The target was a response regulator from Burkholderiales, possibly a single domain of the full protein. Its binding site was a largely helical surface with adjoining loops, where nonpolar side chains lay between charged ones.

Target sequence: MSTPISPSEPALRVGVVEDDMASRDTFVAMIGAQPDLALAMVAASCTEALDLLPQAPMDVLLVDLGLPDGSGLDVIRAARVQWPDCGILVSTIFGDEDHVLRSIEAGAMGYLLKDVSAAELAQEIRSLHAGGSPISPMVARKILARAAASLLPA

Starting binder, a 67-residue minibinder: QSLEEEFEKEVQEIITEYIKEMERVRRAQYREGMSPEEAEEKIKILLENMLEELGELYLEYMERLQQ

Backbone model:
Amino acid sequence: MSTPISPSEPALRVGVVEDDMASRDTFVAMIGAQPDLALAMVAASCTEALDLLPQAPMDVLLVDLGLPDGSGLDVIRAARVQWPDCGILVSTIFGDEDHVLRSIEAGAMGYLLKDVSAAELAQEIRSLHAGGSPISPMVARKILARAAASLLPA
Amino acid sequence: QSLEEEFEKEVQEIITEYIKEMERVRRAQYREGMSPEEAEEKIKILLENMLEELGELYLEYMERLQQ
Repeated sequence: MSTPISPSEPALRVGVVEDDMASRDTFVAMIGAQPDLALAMVAASCTEALDLLPQAPMDVLLVDLGLPDGSGLDVIRAARVQWPDCGILVSTIFGDEDHVLRSIEAGAMGYLLKDVSAAELAQEIRSLHAGGSPISPMVARKILARAAASLLPA
Repeated sequence: QSLEEEFEKEVQEIITEYIKEMERVRRAQYREGMSPEEAEEKIKILLENMLEELGELYLEYMERLQQ
């Protein structure tokens, strides 16, 4: 039974790039449960994402920066070139502050922690697509810590 | 609203506004013919300005906490 027909608008096409199987399955299930969202691509590695990306038009890309065979930054850059209107939402864990800044430079627009609830994930995807920039307080603190480190005396 | 809550809100607002400005630059590149080199330079300047503004806000906040 197909569920992709939207009552008033097409479903938002969402890509997922995440190497951790538990996180990936959780995101896939959360997205699949939303009638206004549809999976466009699911990849477990940088290589797999780059292979699939040209054939997977998408409105939002949820990407993990720490991939086993490369950097999520490469995926972000490729997605911005291939699908310029695609919103980039980074899923992250603690300790990735340097990659957060590099991802902003590469084209990331929002950030969430991997322990997000299903309702929260869906809302952040919708907010990002509508032109928002959802950034969790923890990620905001990491950006601030980087800014502050460059200004404090040694 | 506590001093900490006010500060955290300001930090998030600054980051959000700079990300929106970077997106306007990327749209100019992809839709309006701005060269990739010009877009890259403008985005680097925006990132530097964001970090500078956040650093200044952080120093102001730290001074308030010590009073």

None of these binders was made or assayed, and all structures and outcomes were computed. Each trial mutated the parent sequence, meaning the best binder so far, and was ranked against it.

Trial 1 introduced M22V, E23P and R31K in the binder's first helix. Met22 had contacted target Ile104, while Glu23 and Arg31 had formed salt bridges with target Arg80 and Asp85, respectively. The variant ranked about level with the parent sequence, which was kept. Both bridges disappeared, but binder Arg27 paired with target Asp85 and Val22 still met target Ile104, suggesting some redundancy at this polar edge.

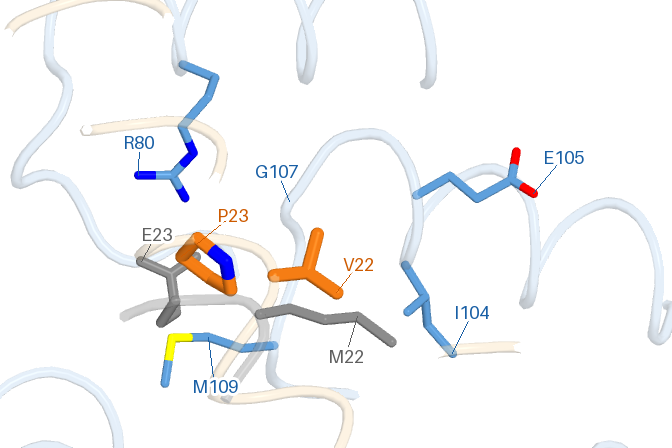
E23P and M22V near target Arg80, Ile104 and Met109, with old side chains gray, new ones orange and target residues blue. In every panel, a dashed line is a polar contact in that particular model; the text counts only contacts that most of the models share.

Trial 2 combined E23D, at the bridge to target Arg80, with P36A, which had no lasting target contact. The ranking was essentially unchanged, and neither was adopted. Asp23 kept the bridge, so a shorter acid apparently sufficed.

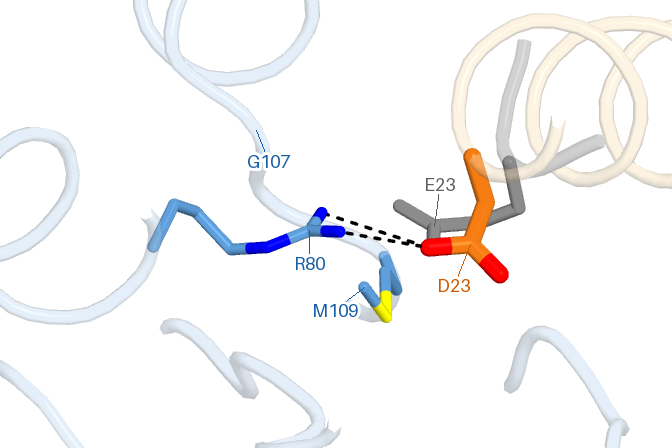
E23D beside target Arg80, Gly107 and Met109.

Trial 3 made R26K and E56R. Arg26 had hydrogen-bonded to the backbone of target Ile104 and Glu105, and Glu56, in the second helix, had grazed target Leu151. This pair ranked lower. Lys26 made only faint contacts, perhaps because lysine lacks arginine's broad hydrogen-bonding group, although the charge reversal at position 56 could also have contributed.

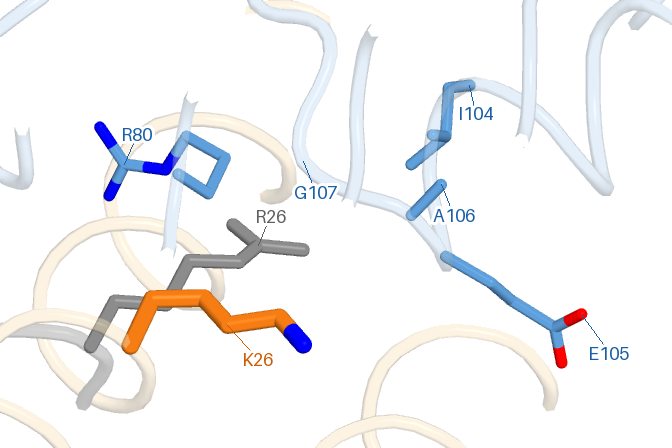
R26K with target Arg80, Ile104 and Glu105.

Trial 4 tested I15M, E23I and G55A. Ile15 had sat against target Ile135, Ala140 and Ile143, Glu23 had paired with target Arg80, and Gly55 had skimmed target Ala147 and Leu151. The result ranked much lower. Met15 lost target Ala140, and Ile23 could not form the bridge. Since trial 1 had tolerated losing that bridge, a poorer fit at position 15 or crowding from Ala55 seemed likelier causes.

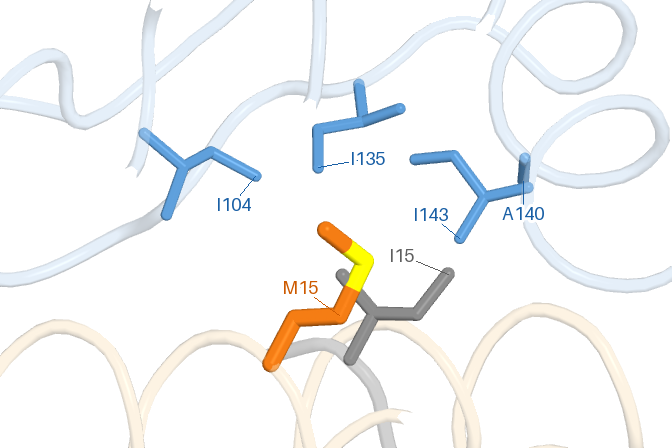
I15M among target Ile135, Ala140 and Ile143.

In trial 5, E8I replaced a salt-bridge partner of target Arg141, and R26T replaced the arginine bonded to the target backbone. The rank barely moved, and the parent sequence stayed. Ile8 lay against target Pro137 and Arg141, binder Glu4 took over the bridge, and Thr26 touched target Arg80. Arg26's hydrogen bonds were thus dispensable here, weakening that explanation for trial 3.

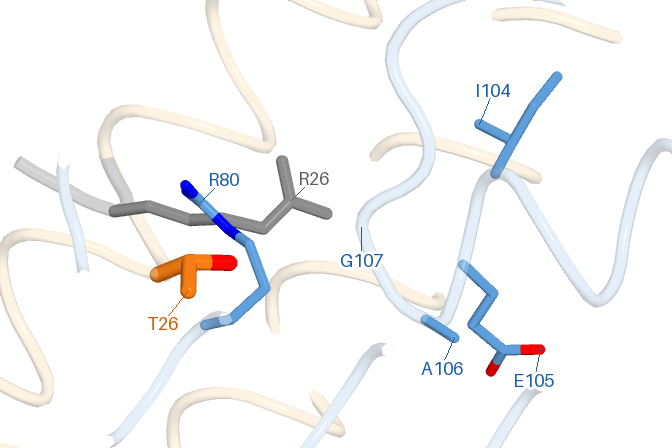
R26T near target Arg80, Ile104 and Glu105.

Trial 6 paired I19S with E23F. Ile19 had covered target Ile104 and Met109, and Glu23 had contacted target Arg80 and Met109. The variant ranked lower. Phe23 retained both neighbors without the salt bridge, whereas Ser19 only brushed its surroundings, probably leaving a nonpolar patch underfilled.

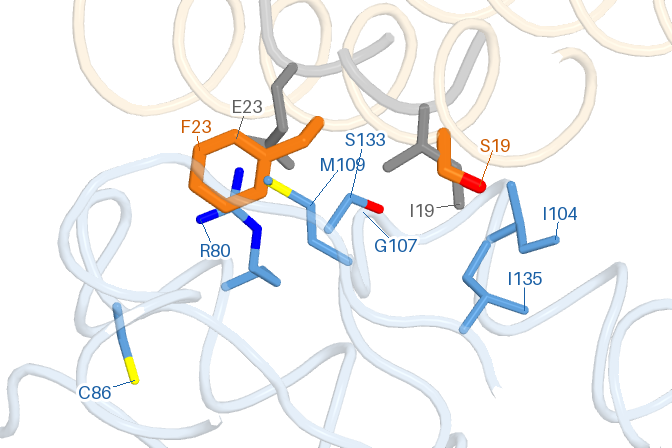
E23F and I19S with target Arg80, Ile104, Met109 and Ile135.

Trial 7 brought together I15F, R26D and L47Q. Ile15 had occupied the patch around target Ile135, Arg26 had bonded to the target backbone, and Leu47 had lightly touched target Leu101 and Ile104. It ranked far lower, and no reliable binding mode was predicted. A bulky ring, an acid near target Glu105 and a polar group beside nonpolar residues were all plausible liabilities.

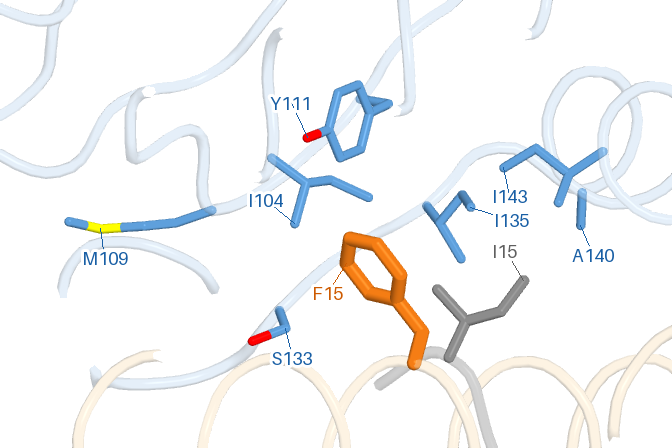
I15F near target Ile104, Ile135, Ala140 and Ile143.

Trial 8 changed two of the same contact positions, through I15F and R26V. Again the rank was far lower and the complex uncertain. Because the similarly shaped threonine had been tolerated at position 26, suspicion fell mainly on the size of Phe15.

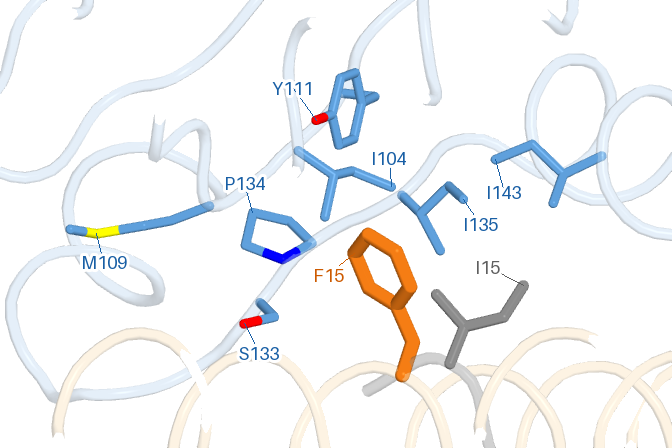
I15F beside target Met109, Ile135 and Ile143.

Trial 9 comprised F7Y, L47I and L51A. Phe7 had rested on target Leu144, Leu47 had been near target Leu101 and Ile104, and Leu51 had contacted target Leu101 and Ala147. The combination ranked much lower. Tyr7 kept its partner and Ile47 met target Ile104 and Glu105, but Ala51 lost both of leucine's contacts, which suggested a gap beneath the second helix.

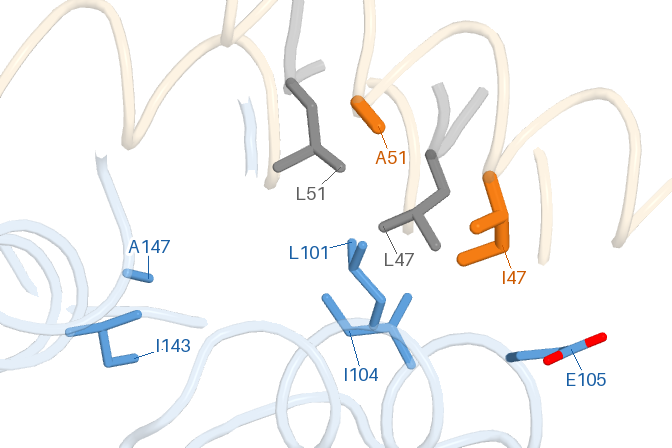
L47I and L51A facing target Leu101, Ile104, Glu105 and Ala147.

Trial 10 introduced T16L, I19Y and R31H, where the old residues had met target Ser133, the Ile104 and Met109 patch, and Asp85, respectively. A far lower rank followed, without a dependable model of the complex. Tyrosine may have been too large for position 19, though its effect was not isolated.

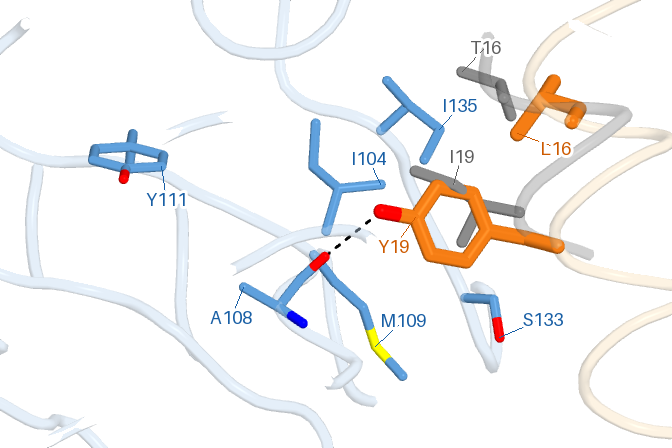
I19Y and T16L near target Ile104, Met109, Ser133 and Ile135.

Trial 11 made F7L, E8D and T16R. Phe7 had touched target Leu144, Glu8 had paired with target Arg141, and Thr16 had leaned on target Ser133. This variant ranked higher and became the parent sequence. Leu7 and Asp8 preserved their contacts, Arg16 added a hydrogen bond to the backbone of target Ser133, and binder Val11 gained target Ala140. Arginine's reach may have suited this loop, but the credit belonged to all three mutations together.

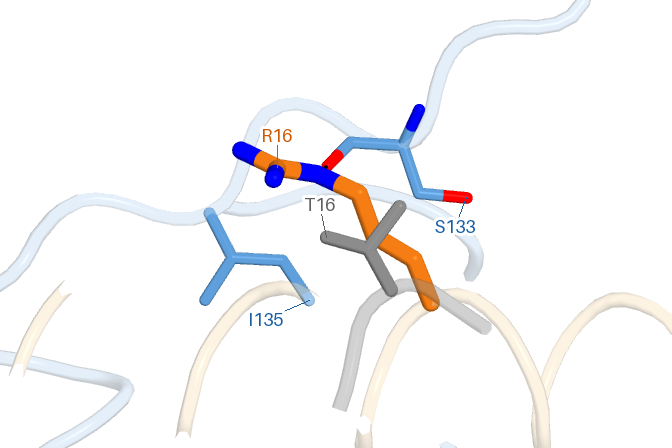
T16R with target Ser133 and Ile135.

Trial 12 applied I15F, L47F and Y58F. Ile15 had met target Ile135, Ala140 and Ile143, Leu47 had grazed target Leu101, Ile104 and Glu105, and Tyr58 had contacted target Leu144 and Ala148. The design ranked far lower and could not be placed reliably. Every variant carrying Phe15 had now behaved this way, consistent with limited room there.

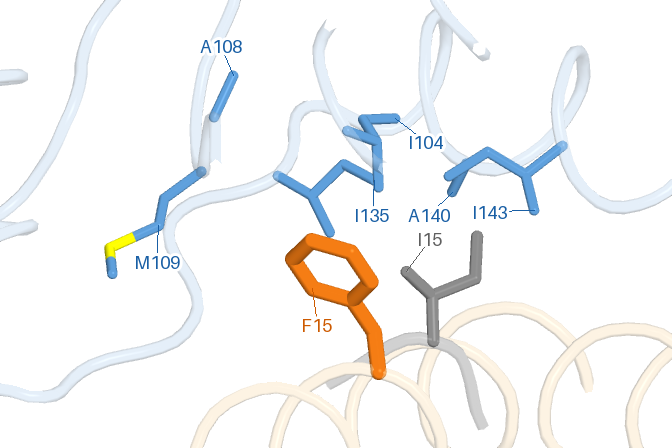
I15F amid target Ile104, Ile135, Ala140 and Ile143.

Trial 13 combined V11F and L51W. Val11 had lain against target Ala140 and Leu144, and Leu51 against target Leu101 and Ala147. It too ranked much lower, with the binding mode unresolved. Large rings facing small target alanines could have held the helices apart.

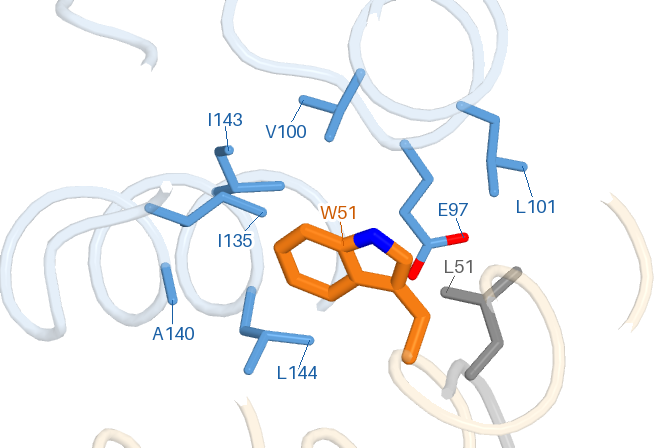
L51W near target Leu101, Ile143 and Leu144.

Trial 14 tested I15E, in the patch around target Ile135, with L54F, where leucine had loosely bordered target Ile143, Leu144 and Ala147. The rank was far lower, and no trustworthy complex emerged. Burying a carboxylate among nonpolar groups would be costly, although Phe54 may have shared the blame.

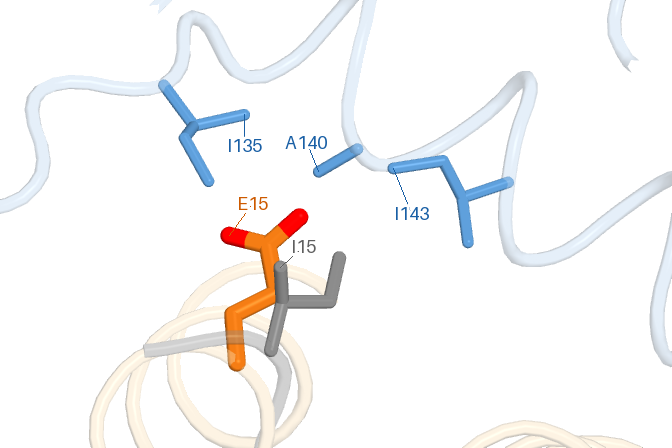
I15E, overlaid on the parent sequence's pose, with target Ile135, Ala140 and Ile143.

Trial 15 joined I19T and K44H to L54F. Ile19 had contacted target Met109, Lys44 had had no persistent partner, and Leu54 had lain loosely near target Ile143. This set ranked much lower. Thr19 kept its contact, and Phe54 met target Ile143 and Leu144, while binder Ile15 lost target Ala140 and Ile143. The ring may have displaced Ile15, and threonine offered less nonpolar surface.

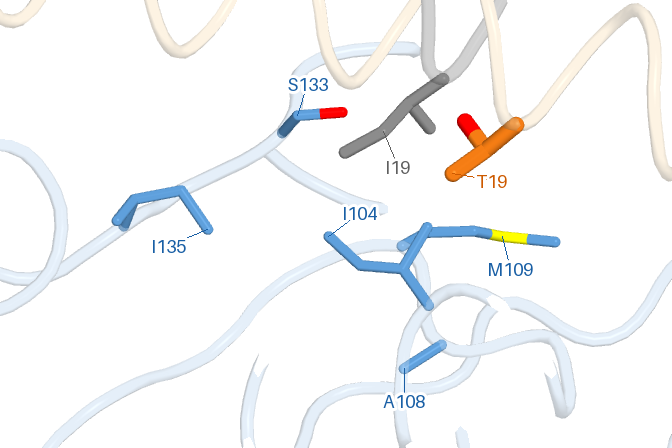
I19T near target Ile104, Met109 and Ile135.

Trial 16 introduced R26F, K44R and L54R. Arg26 had bonded to the backbone of target Ile104 and Glu105, Lys44 had made no regular contact, and Leu54 had skirted target Ile143, Leu144 and Ala147. The variant ranked far lower, its placement uncertain. A long, charged side chain at position 54 probably suited that nonpolar surface poorly, and Phe26 added bulk.

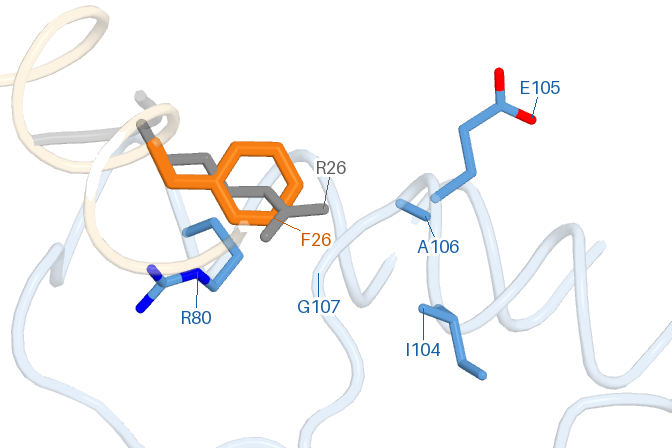
R26F, overlaid on the parent sequence's pose, with target Arg80, Ile104 and Glu105.

Trial 17 made R26P, R27F and L59F. Arg26 had supplied those same backbone bonds, Arg27 had lacked a stable partner, and Leu59 had touched target Leu151. Together they ranked much lower. Phe59 additionally reached target Leu152, but Pro26 scarcely met the target, and the bridges to target Arg80 and Asp85 vanished. Proline may have distorted the helix here, although it had been tolerated at position 23.

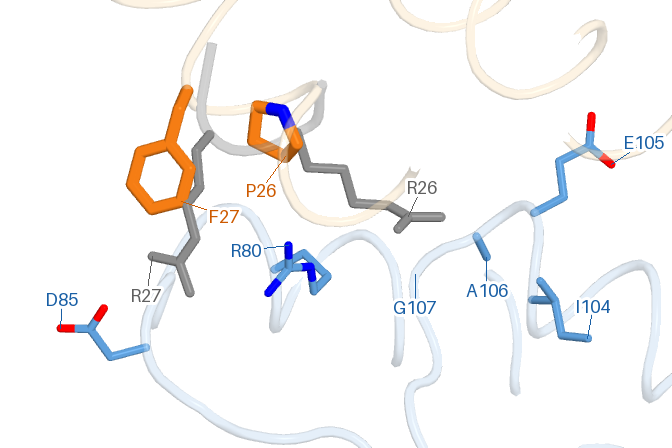
R26P and R27F near target Arg80, Asp85 and Glu105.

Trial 18 combined L7W, K44Y and L51V. Leu7 had contacted target Leu144, Lys44 had had no fixed partner, and Leu51 had met target Leu101 and Ala147. The ranking stayed about the same, and the parent sequence was retained. Trp7 lost its contact and Tyr44 only grazed target Glu105. Val51, unlike alanine, kept both partners, suggesting that a medium-sized aliphatic residue was enough.

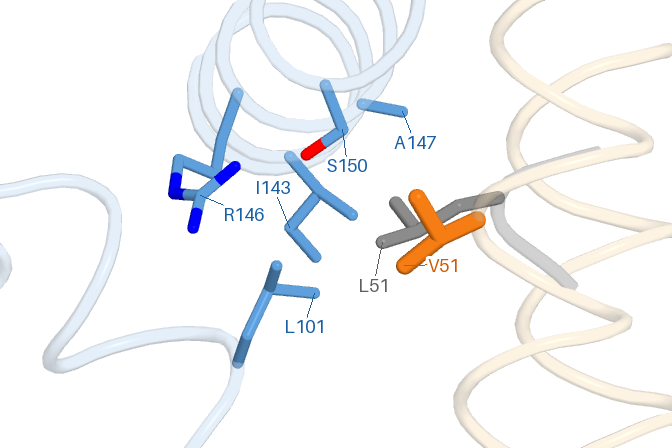
L51V with target Leu101, Ile143 and Ala147.

Trial 19 paired I15L with M22V. Ile15 had contacted target Ile135, Ala140 and Ile143, and Met22 had contacted target Ile104. The variant ranked higher and replaced the parent sequence. Both new residues kept those partners, binder Tyr18 and Ile19 gained target Ile104, and Ile19 also reached target Ile135. Leucine's different branching and the shorter valine may have let the helix settle more closely. M22V had appeared in trial 1 without a net gain, but neither mutation was tested alone.

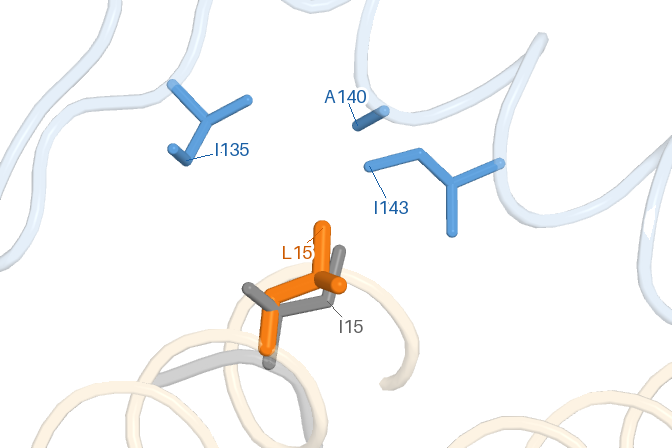
I15L against target Ile135, Ala140 and Ile143.

The best design overall came from trial 19, carried F7L, E8D, I15L, T16R and M22V, and ranked above the starting binder with a confidently predicted interface.

Final binder: QSLEEELDKEVQEILREYIKEVERVRRAQYREGMSPEEAEEKIKILLENMLEELGELYLEYMERLQQ

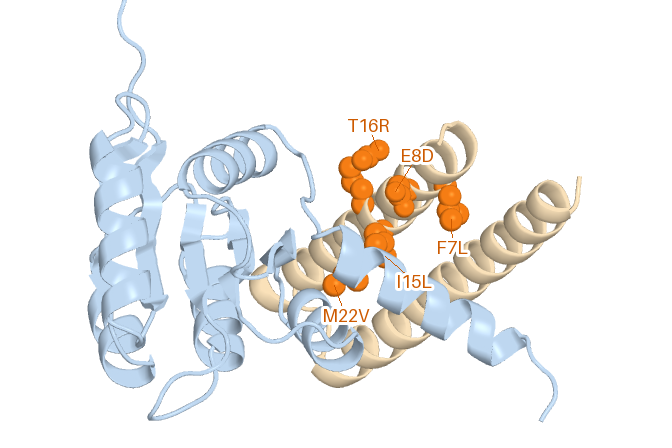
The final complex, with the target pale blue, the binder pale orange and side chains differing from the start as orange spheres.

Overall, the predictions favored a core of medium-sized aliphatic side chains. On the binder's first helix, this meant Val11 against target Ala140 and Leu144, Leu15 against target Ile135, Ala140 and Ile143, and Ile19 and Val22 over target Ile104. On the second, it meant leucine or valine at position 51 and leucine at 54, facing target Ala147. Around this core, the preferred binder placed acids near target Arg141 and Arg80 and arginines near target Ser133, Glu105 and Asp85, though several of these polar contacts were replaceable. The predictions disfavored variants with aromatic rings at binder positions 11, 15, 19, 51 or 54, charges at 15 or 54, small polar residues at 19, or alanine at 51, with each inference drawn from mutations tested in combination.